A protein surface that mixes charged and nonpolar groups poses an awkward problem: covering its greasy patches can also strip water from the charges beside them. The target here, a bacterial protein described as a transporter (possibly just one domain of it), presented such a site, with leucines and prolines lying among acidic and basic residues on helices and an adjoining loop. The binder was a nanobody, whose three variable loops are called CDR1, CDR2 and CDR3.

Target sequence: MEQQSKDPLHGKRLDAILEELVEYYNGFEKLGEQINIKCFTDNPSISSSLKFLRKTPWARTKVESLYLFVLRQKKRDKGN

Starting nanobody: QWQLVESGGGLVQAGGSLRLSCTASGFTVSDYVMAWYRQTAGNEREWVAFIDADDDADYAKSVKGRFTISRDNAKNTVYLQMNSLKPEDTAVYYCATRDYDGDDRIKLHWGQGTPVTVSS

Predicted structure:
């Protein structure tokens, strides 16, 4: 009963979203190409990025939107 | 401070259409992922649709092809166009947006809801 299939982001933590994105893009360099913000391009780490994202709503939303995009791409890749 | 006000619900015959509106205050809808959920009596709220910051949308399987989510940033408003309505779509519809609690978990903020009844 951990994740509901009806809401792909229900209860998801910001750190989990960020870790999955870093893994999907194989690092902060490629992630920074998707979202060009300082926390991904200037000495990036999970910890420093979380600190920036906690105080920066527009940046968090770009991260969430990219995550939703990645989930849609994974569905399409499997459906074809 | 953050407010979401849904409108446009009502009674409609099966096969008909309705457009729901959700007007936000206290934040700018273009900066957030916006969503619609619905709830029938005795059941959990179920996700209906998301629209992301780039106007890309995702839909629950039960509504895909019939419902369209959209956004008008000038009016700070999100819409749900519901076509080919079925009695099973009868529910209270809620607009929602994402914020975070003190533990960095995504939490949804809801409006009061707008009831939709689809008669057979």
């Amino acid at each position: 009963m951990e994740q509901q299939s009806k809401d792909p982001l229900h209860g998801k933590r910001l750190d989990a979203i960020l870790e999955e994105l870093v893994e999907y893009y194989n690092g902060f360099e490629k992630l920074g190409e998707q979202i060009n913000i300082k926390c991904f391009t200037d000495n990036p780490s999970i910890s420093s990025s979380l600190k920036f994202l906690r105080k920066t709503p527009w940046a968090r939303t770009k991260v969430e939107s990219l995550y939703l995009f990645v989930l849609r791409q994974k569905k399409r890749d499997k459906g074809n | 401070q953050w407010q979401l006000v849904e409108s446009g619900g009502g009674l409609v015959q099966a096969g008909g259409s309705l457009r729901l509106s959700c007007t936000a205050s206290g934040f700018t809808v273009s900066d957030y992922v916006m969503a619609w959920y619905r709830q029938t009596a005795g059941n959990e709220r179920e996700w209906v649709a998301f629209i992301d910051a780039d106007d890309d949308a995702d839909y629950a399987k039960s509504v895909k092809g019939r419902f369209t989510i959209s956004r008008d940033n000038a009016k700070n408003t999100v819409y749900l166009q519901m076509n080919s309505l079925k009695p099973e779509d009868t529910a209270v519809y809620y607009c929602a947006t994402r914020d975070y609690d003190g533990d960095d978990r995504i939490k949804l903020h809801w409006g009061q809801g707008t009831p939709v009844t689809v008669s057979s």

Residues are numbered sequentially along each chain, not by an antibody convention. All structures and binding effects were computed, and only experiments could confirm them.

## Mutant 1: positions 32 and 106

Against the target, changing tyrosine 32 to leucine and isoleucine 106 to valine made for a worse predicted binder. Tyr32 in CDR1 had rested on target Pro57, while Ile106 in CDR3 had shared a backbone hydrogen bond with target Lys12. The mutant could not be placed reliably. Smaller side chains may have loosened the fit, but neither mutation could be blamed alone.

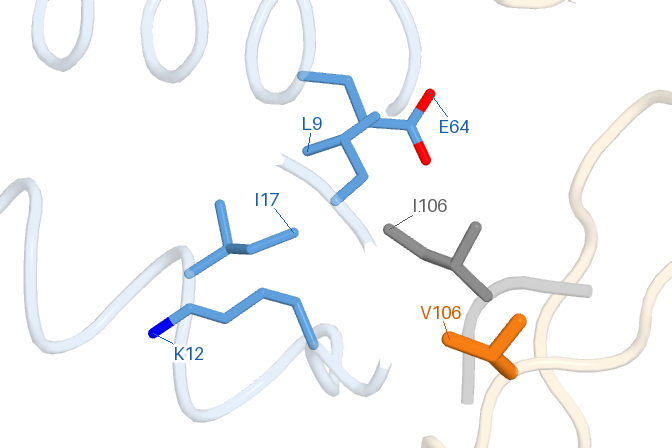
Isoleucine 106 to valine, with the old side chain gray, the new one orange, and target Leu9, Lys12, Ile17 and Glu64 blue. Here and below, any dashes link polar atoms that lie close in one sampled model; only those that persist from model to model count as bonds in the text.

## Mutant 2: positions 31 and 106

When we changed aspartate 31 to tyrosine and isoleucine 106 to leucine, we saw looser predicted binding. Binder Asp31 and Ile106 had made backbone hydrogen bonds to target Thr61 and Lys12, respectively. Such bonds can in principle survive a side-chain swap, and without a dependable model of the mutant complex the cause remained unclear.

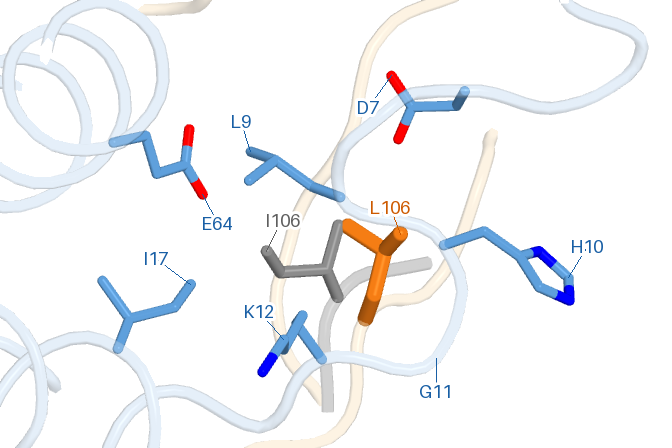
Isoleucine 106 to leucine, near target Leu9, His10, Gly11 and Lys12.

## Mutant 3: positions 53 and 98

Were the binder to change alanine 53 to tyrosine and arginine 98 to asparagine, the predicted result would be a loss of binding. Ala53 in CDR2 had touched target Thr61, and Arg98 in CDR3 had formed a salt bridge with target Asp7 while lying against Leu9. No trustworthy arrangement emerged to separate the two effects.

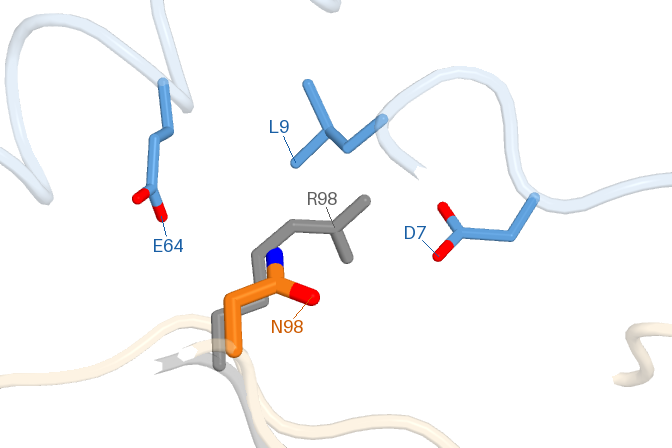
Arginine 98 to asparagine, with target Asp7, Leu9 and Glu64.

## Mutant 4: position 98

On its own, arginine 98 to glutamine made for a worse predicted binder, with no well-defined position on the target. Neutral glutamine could not reproduce the salt bridge to target Asp7, which may have helped anchor this version of the nanobody. The starting sequence remained the best design so far.

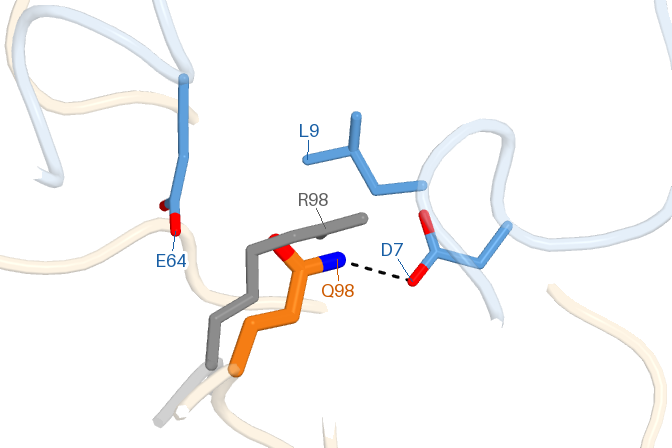
Arginine 98 to glutamine, with target Asp7, Leu9 and Glu64.

## Mutant 5: positions 56 and 58

When we changed aspartate 56 to tyrosine and aspartate 58 to phenylalanine, we saw tighter predicted binding. In CDR2, Asp56 had lacked a steady partner, whereas Tyr56 lay against target Arg72. Position 58 traded a salt bridge with that arginine for packing against target Pro8 and Leu68.

Aromatic rings plausibly suited these nonpolar residues and the flat face of the arginine, although either mutation might have supplied the gain. Binder Phe50 also reached target Asp7 and Leu9, while binder Arg98 lost its bridge to Asp7. Both mutations were carried forward.

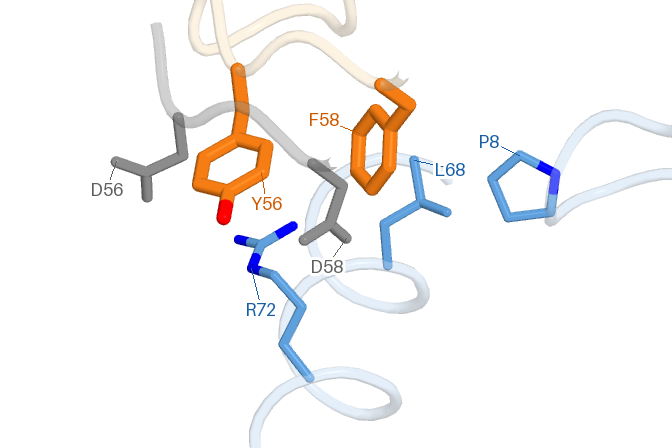
Aspartate 56 to tyrosine and aspartate 58 to phenylalanine, with target Pro8, Leu68 and Arg72.

## Mutant 6: position 98

Were this new binder to take on arginine 98 to glutamine, the predicted result would be a large improvement in binding. By now Arg98 had formed a salt bridge with target Glu64 and hydrogen bonds to the backbone of target Leu9 and Lys12. Gln98 only grazed target Asp7 and Leu9, but binder Ile106 gained contact with Leu9, and framework Trp47 with target Gln4.

The smaller side chain may have let its neighbors settle once the Asp7 bridge was already gone. The same mutation had thus given opposite outcomes in two backgrounds, and this time it was kept.

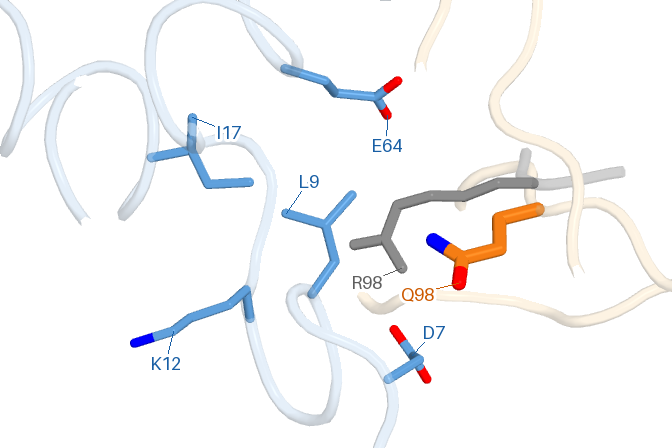
Arginine 98 to glutamine, among target Asp7, Leu9, Lys12 and Glu64.

## Mutant 7: positions 33 and 53

Against the target, valine 33 to isoleucine with alanine 53 to glycine made for a much worse predicted binder. Ile33 in CDR1 pressed against target Glu64, which valine had only brushed, while Gly53 largely gave up contact with target Thr61. The whole nanobody shifted, suggesting that the pair had disturbed how it was seated.

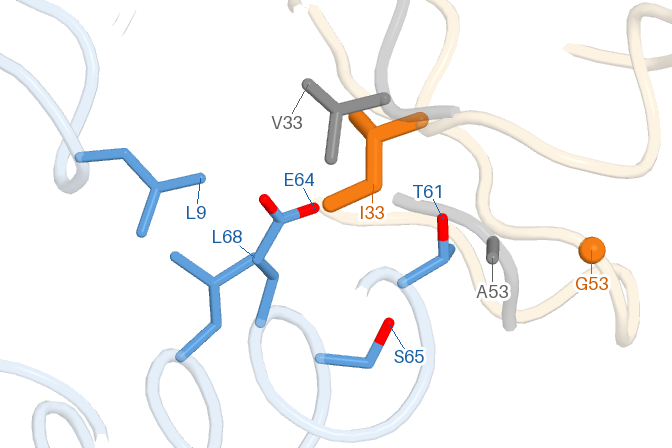
Valine 33 to isoleucine and alanine 53 to glycine, near target Thr61, Glu64 and Ser65.

## Mutant 8: positions 33 and 54

When we changed valine 33 to isoleucine and aspartate 54 to asparagine, we saw tighter predicted binding. Ile33 again met target Glu64, and Asn54, like the aspartate, only skimmed target Ser65. That serine gained packing from binder Asp52 and a backbone hydrogen bond from binder Ala53, so CDR2 may have fitted more closely. Ile33 had now fared differently with different partners and could not take sole credit. Both mutations joined the best design so far.

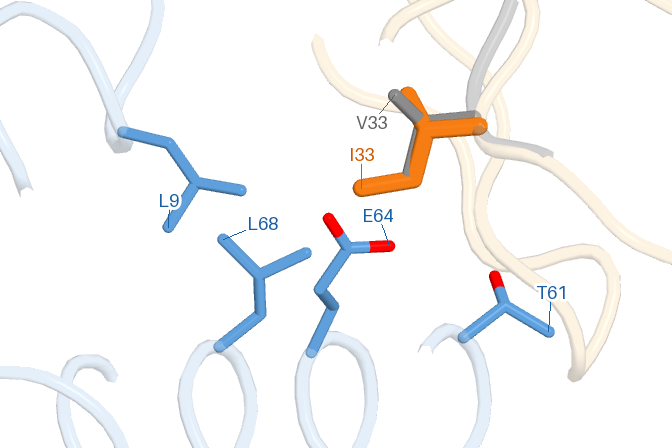
Valine 33 to isoleucine, with target Leu9, Thr61, Glu64 and Leu68.

## Mutant 9: positions 52 and 100

Were the binder to change aspartate 52 to lysine and tyrosine 100 to aspartate, the expected result would be a large loss of binding. Asp52 had rested on target Ser65. Tyr100 in CDR3 had lain against target Leu14, Arg60 and Glu64, hydrogen bonding to the last. The mutant had no convincing placement. Losing the ring and putting an acid near Glu64 were plausible costs, as was the charge reversal at position 52.

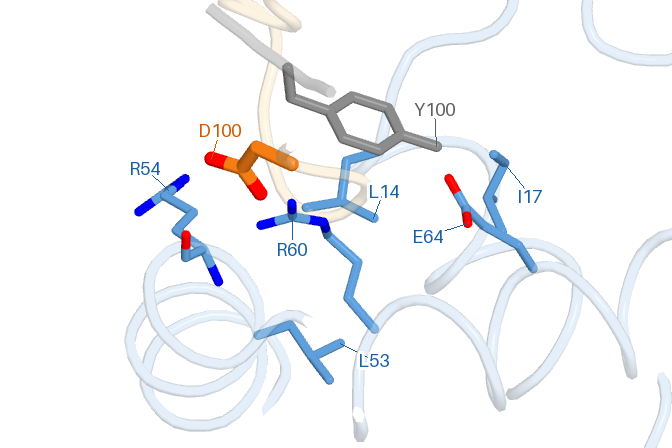
Tyrosine 100 to aspartate, overlaid on the earlier design's pose, with target Leu14, Arg54, Arg60 and Glu64.

## Mutant 10: positions 32 and 58

Tyrosine 32 to phenylalanine with phenylalanine 58 to methionine made for a worse predicted binder. Phe32 preserved the contact with target Pro57. Phe58 had spanned target Pro8, Leu68 and Arg72, but methionine retained only Pro8. The narrower packing, the missing hydroxyl at position 32 or their combination could have been responsible.

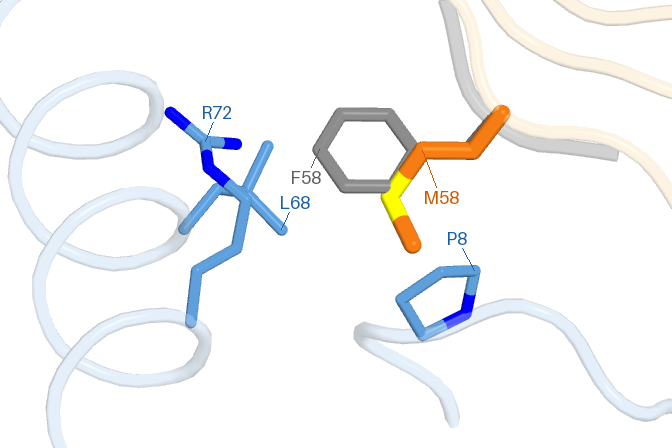
Phenylalanine 58 to methionine, with target Pro8, Leu68 and Arg72.

## Mutant 11: position 50

When we changed phenylalanine 50 to isoleucine, we saw looser computed binding. The CDR2 ring had covered target Asp7, Pro8, Leu9 and Leu68, whereas isoleucine reached only Pro8 and Leu68. Since both side chains are hydrophobic, the ring's breadth probably mattered in bridging the target's loop and helix.

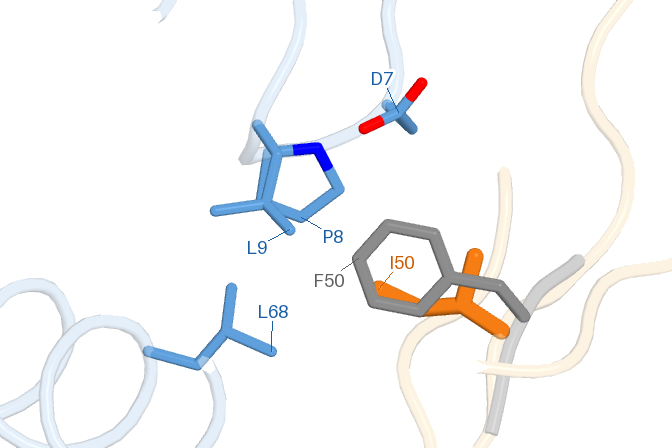
Phenylalanine 50 to isoleucine, with target Asp7, Pro8, Leu9 and Leu68.

## Mutant 12: positions 100 and 106

Were the binder to change tyrosine 100 to glycine and isoleucine 106 to leucine, the predicted result would be a severe loss of binding. Glycine gave up the tyrosine's packing and its hydrogen bond to target Glu64, while residue 106 moved from target Leu9 to His10 and Gly11. The nanobody shifted, and its Asp99 lost a salt bridge to target Arg60. This was consistent with Tyr100 anchoring CDR3, though Leu106 may have contributed.

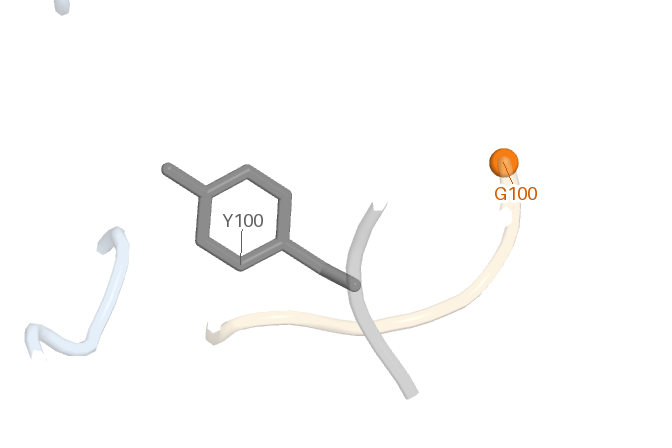
Tyrosine 100 to glycine, with the old binder overlaid on the new pose and no target residue near enough to draw.

## Mutant 13: positions 30 and 31

Against the target, serine 30 to asparagine with aspartate 31 to tryptophan left predicted binding essentially unchanged. Binder residue 30 still only brushed target Thr61, and Trp31 lay against target Pro57 and Trp58 just as aspartate had. The extra bulk found no new partners, and neither mutation was kept.

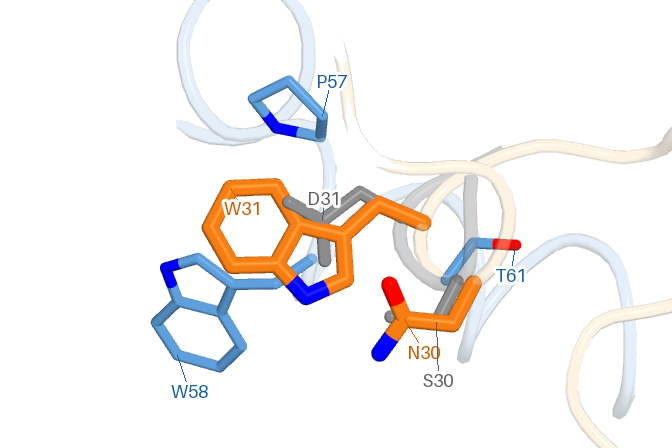
Serine 30 to asparagine and aspartate 31 to tryptophan, with target Pro57, Trp58 and Thr61.

## Mutant 14: position 52

When we changed aspartate 52 to serine, we saw looser predicted binding. Aspartate had sat against target Ser65, but the shorter serine made only glancing contact there and at target Leu68. Binder Tyr56 also parted from target Arg72, suggesting that Asp52 helped position the surrounding loop.

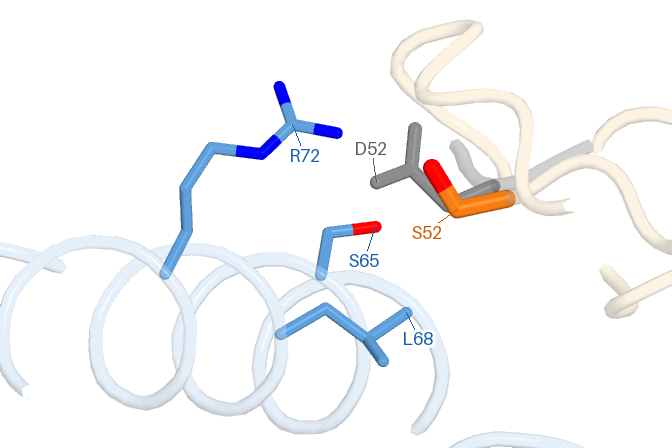
Aspartate 52 to serine, with target Ser65, Leu68 and Arg72.

## Mutant 15: positions 58 and 105

Were the binder to change phenylalanine 58 to aspartate and arginine 105 to alanine, the computed result would be a loss of binding. Asp58 neither replaced the ring's packing nor recovered its original salt bridge to target Arg72. Ala105 in CDR3 removed a positive charge near target Arg13, but any relief from repulsion was evidently outweighed. Contacts changed elsewhere too, leaving the cause unresolved.

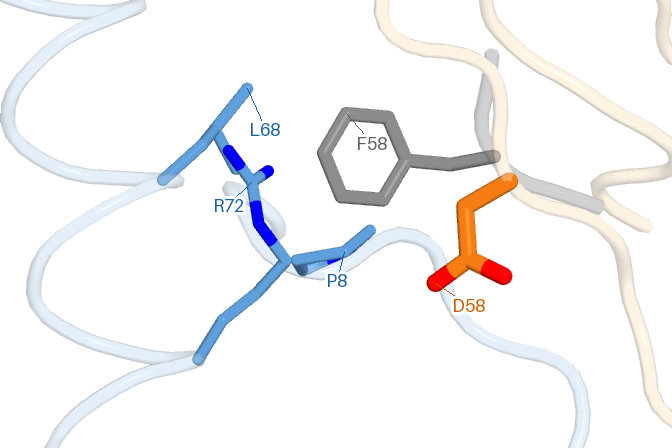
Phenylalanine 58 to aspartate, with target Pro8, Leu68 and Arg72.

## Mutant 16: position 104

Against the target, aspartate 104 to proline made for a far worse predicted binder. Although close to the like charge of target Asp15, this CDR3 aspartate had formed a salt bridge with target Arg54 and a backbone hydrogen bond with target Leu14. Proline, which has neither a charge nor an amide hydrogen, made no lasting contact. The nanobody moved and its Asp99 and Asp103 lost their bonds to the target, probably reflecting a distorted loop.

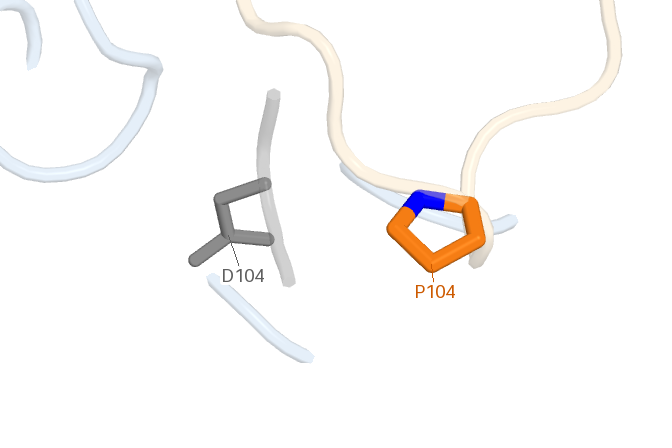
Aspartate 104 to proline, with the old binder overlaid on the new pose and no target residue within drawing range.

## Mutant 17: position 50

When we changed phenylalanine 50 to aspartate, we saw much looser predicted binding, and no reliable complex emerged. The ring's partners had included target Pro8, Leu9 and Leu68. A small, charged side chain presumably could neither cover this nonpolar patch nor shed its water cheaply there.

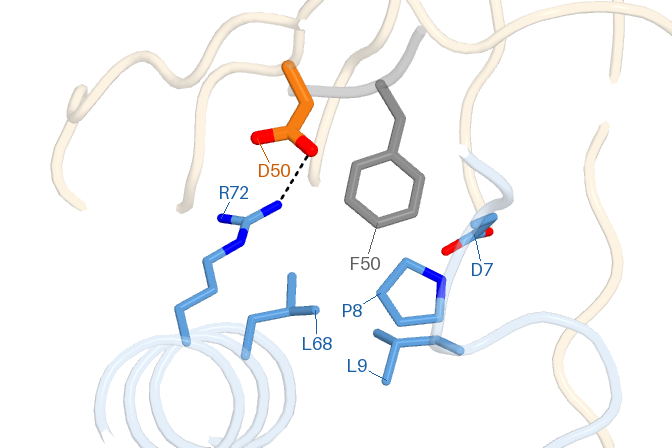
Phenylalanine 50 to aspartate, with target Asp7, Pro8, Leu9 and Leu68.

## Mutant 18: positions 31 and 50

Were the binder to change aspartate 31 to serine and phenylalanine 50 to proline, the expected result would be a large loss of binding. Ser31 exchanged packing against target Pro57 and Trp58 for a backbone hydrogen bond to target Thr61, while Pro50 had no stable partner. The single mutations at position 50 made loss of that ring the likelier cause.

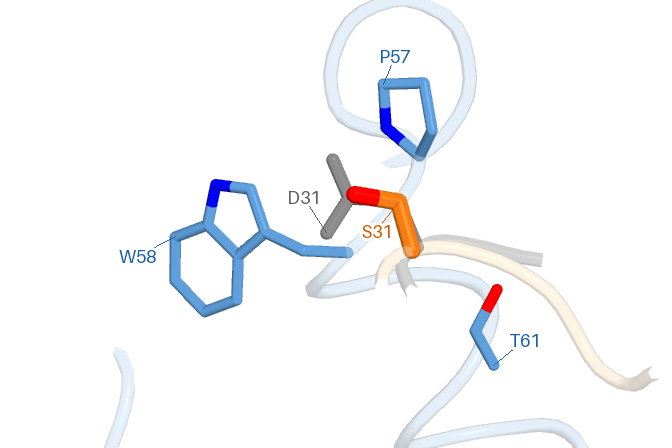
Aspartate 31 to serine, with target Pro57, Trp58 and Thr61.

## Mutant 19: positions 53 and 58

Alanine 53 to glycine with phenylalanine 58 to aspartate made for a binder predicted to be about the same. Gly53 kept only faint contact with target Thr61 and Ser65, and Asp58 lost the ring's hold on target Pro8, Leu68 and Arg72. The contacts did not explain this tolerance, which cautioned against blaming either mutation alone for earlier losses. Neither was kept.

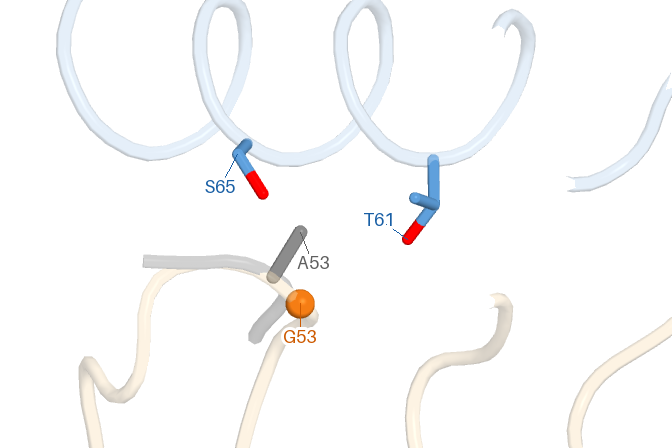
Alanine 53 to glycine, with target Thr61 and Ser65.

## What the predictions favored

The best design overall was mutant 8, which had a confidently modelled interface and was predicted to bind far better than the start. It carried valine 33 to isoleucine, aspartate 54 to asparagine, aspartate 56 to tyrosine, aspartate 58 to phenylalanine and arginine 98 to glutamine.

Final nanobody: QWQLVESGGGLVQAGGSLRLSCTASGFTVSDYIMAWYRQTAGNEREWVAFIDANDYAFYAKSVKGRFTISRDNAKNTVYLQMNSLKPEDTAVYYCATQDYDGDDRIKLHWGQGTPVTVSS

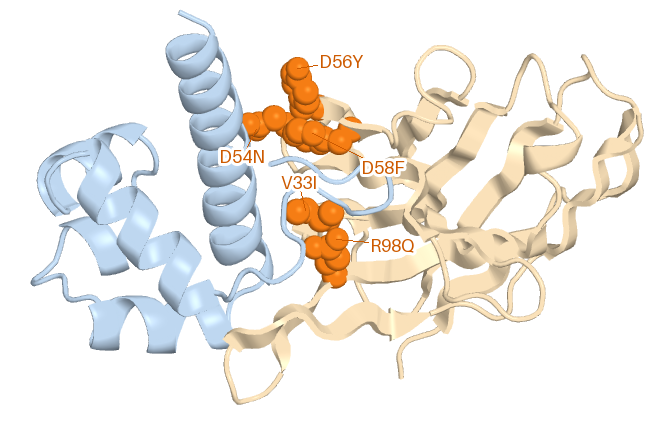
The final complex, with the target pale blue, the binder pale orange and side chains that differ from the start as orange spheres.

The predictions most clearly favored a broad aromatic ring at binder position 50, covering target Pro8, Leu9 and Leu68. They also favored aspartate at binder position 52, beside target Ser65, and at position 104, where it engaged target Arg54 and the Leu14 backbone. Binder Tyr100 appeared to be another anchor, combining packing with a hydrogen bond, although it was never mutated alone.

Aromatic residues at binder positions 56 and 58 helped as a pair, though Phe58 was dispensable in one combination. With that pair present, glutamine was preferred to arginine at 98. Binder Ile33 and Asn54 likewise helped together, while positions 30 and 31 tolerated extra bulk without gain. The changes to avoid, by these predictions, were a smaller or charged residue at 50, serine at 52, proline at 104 and, probably, removal of the ring at 100.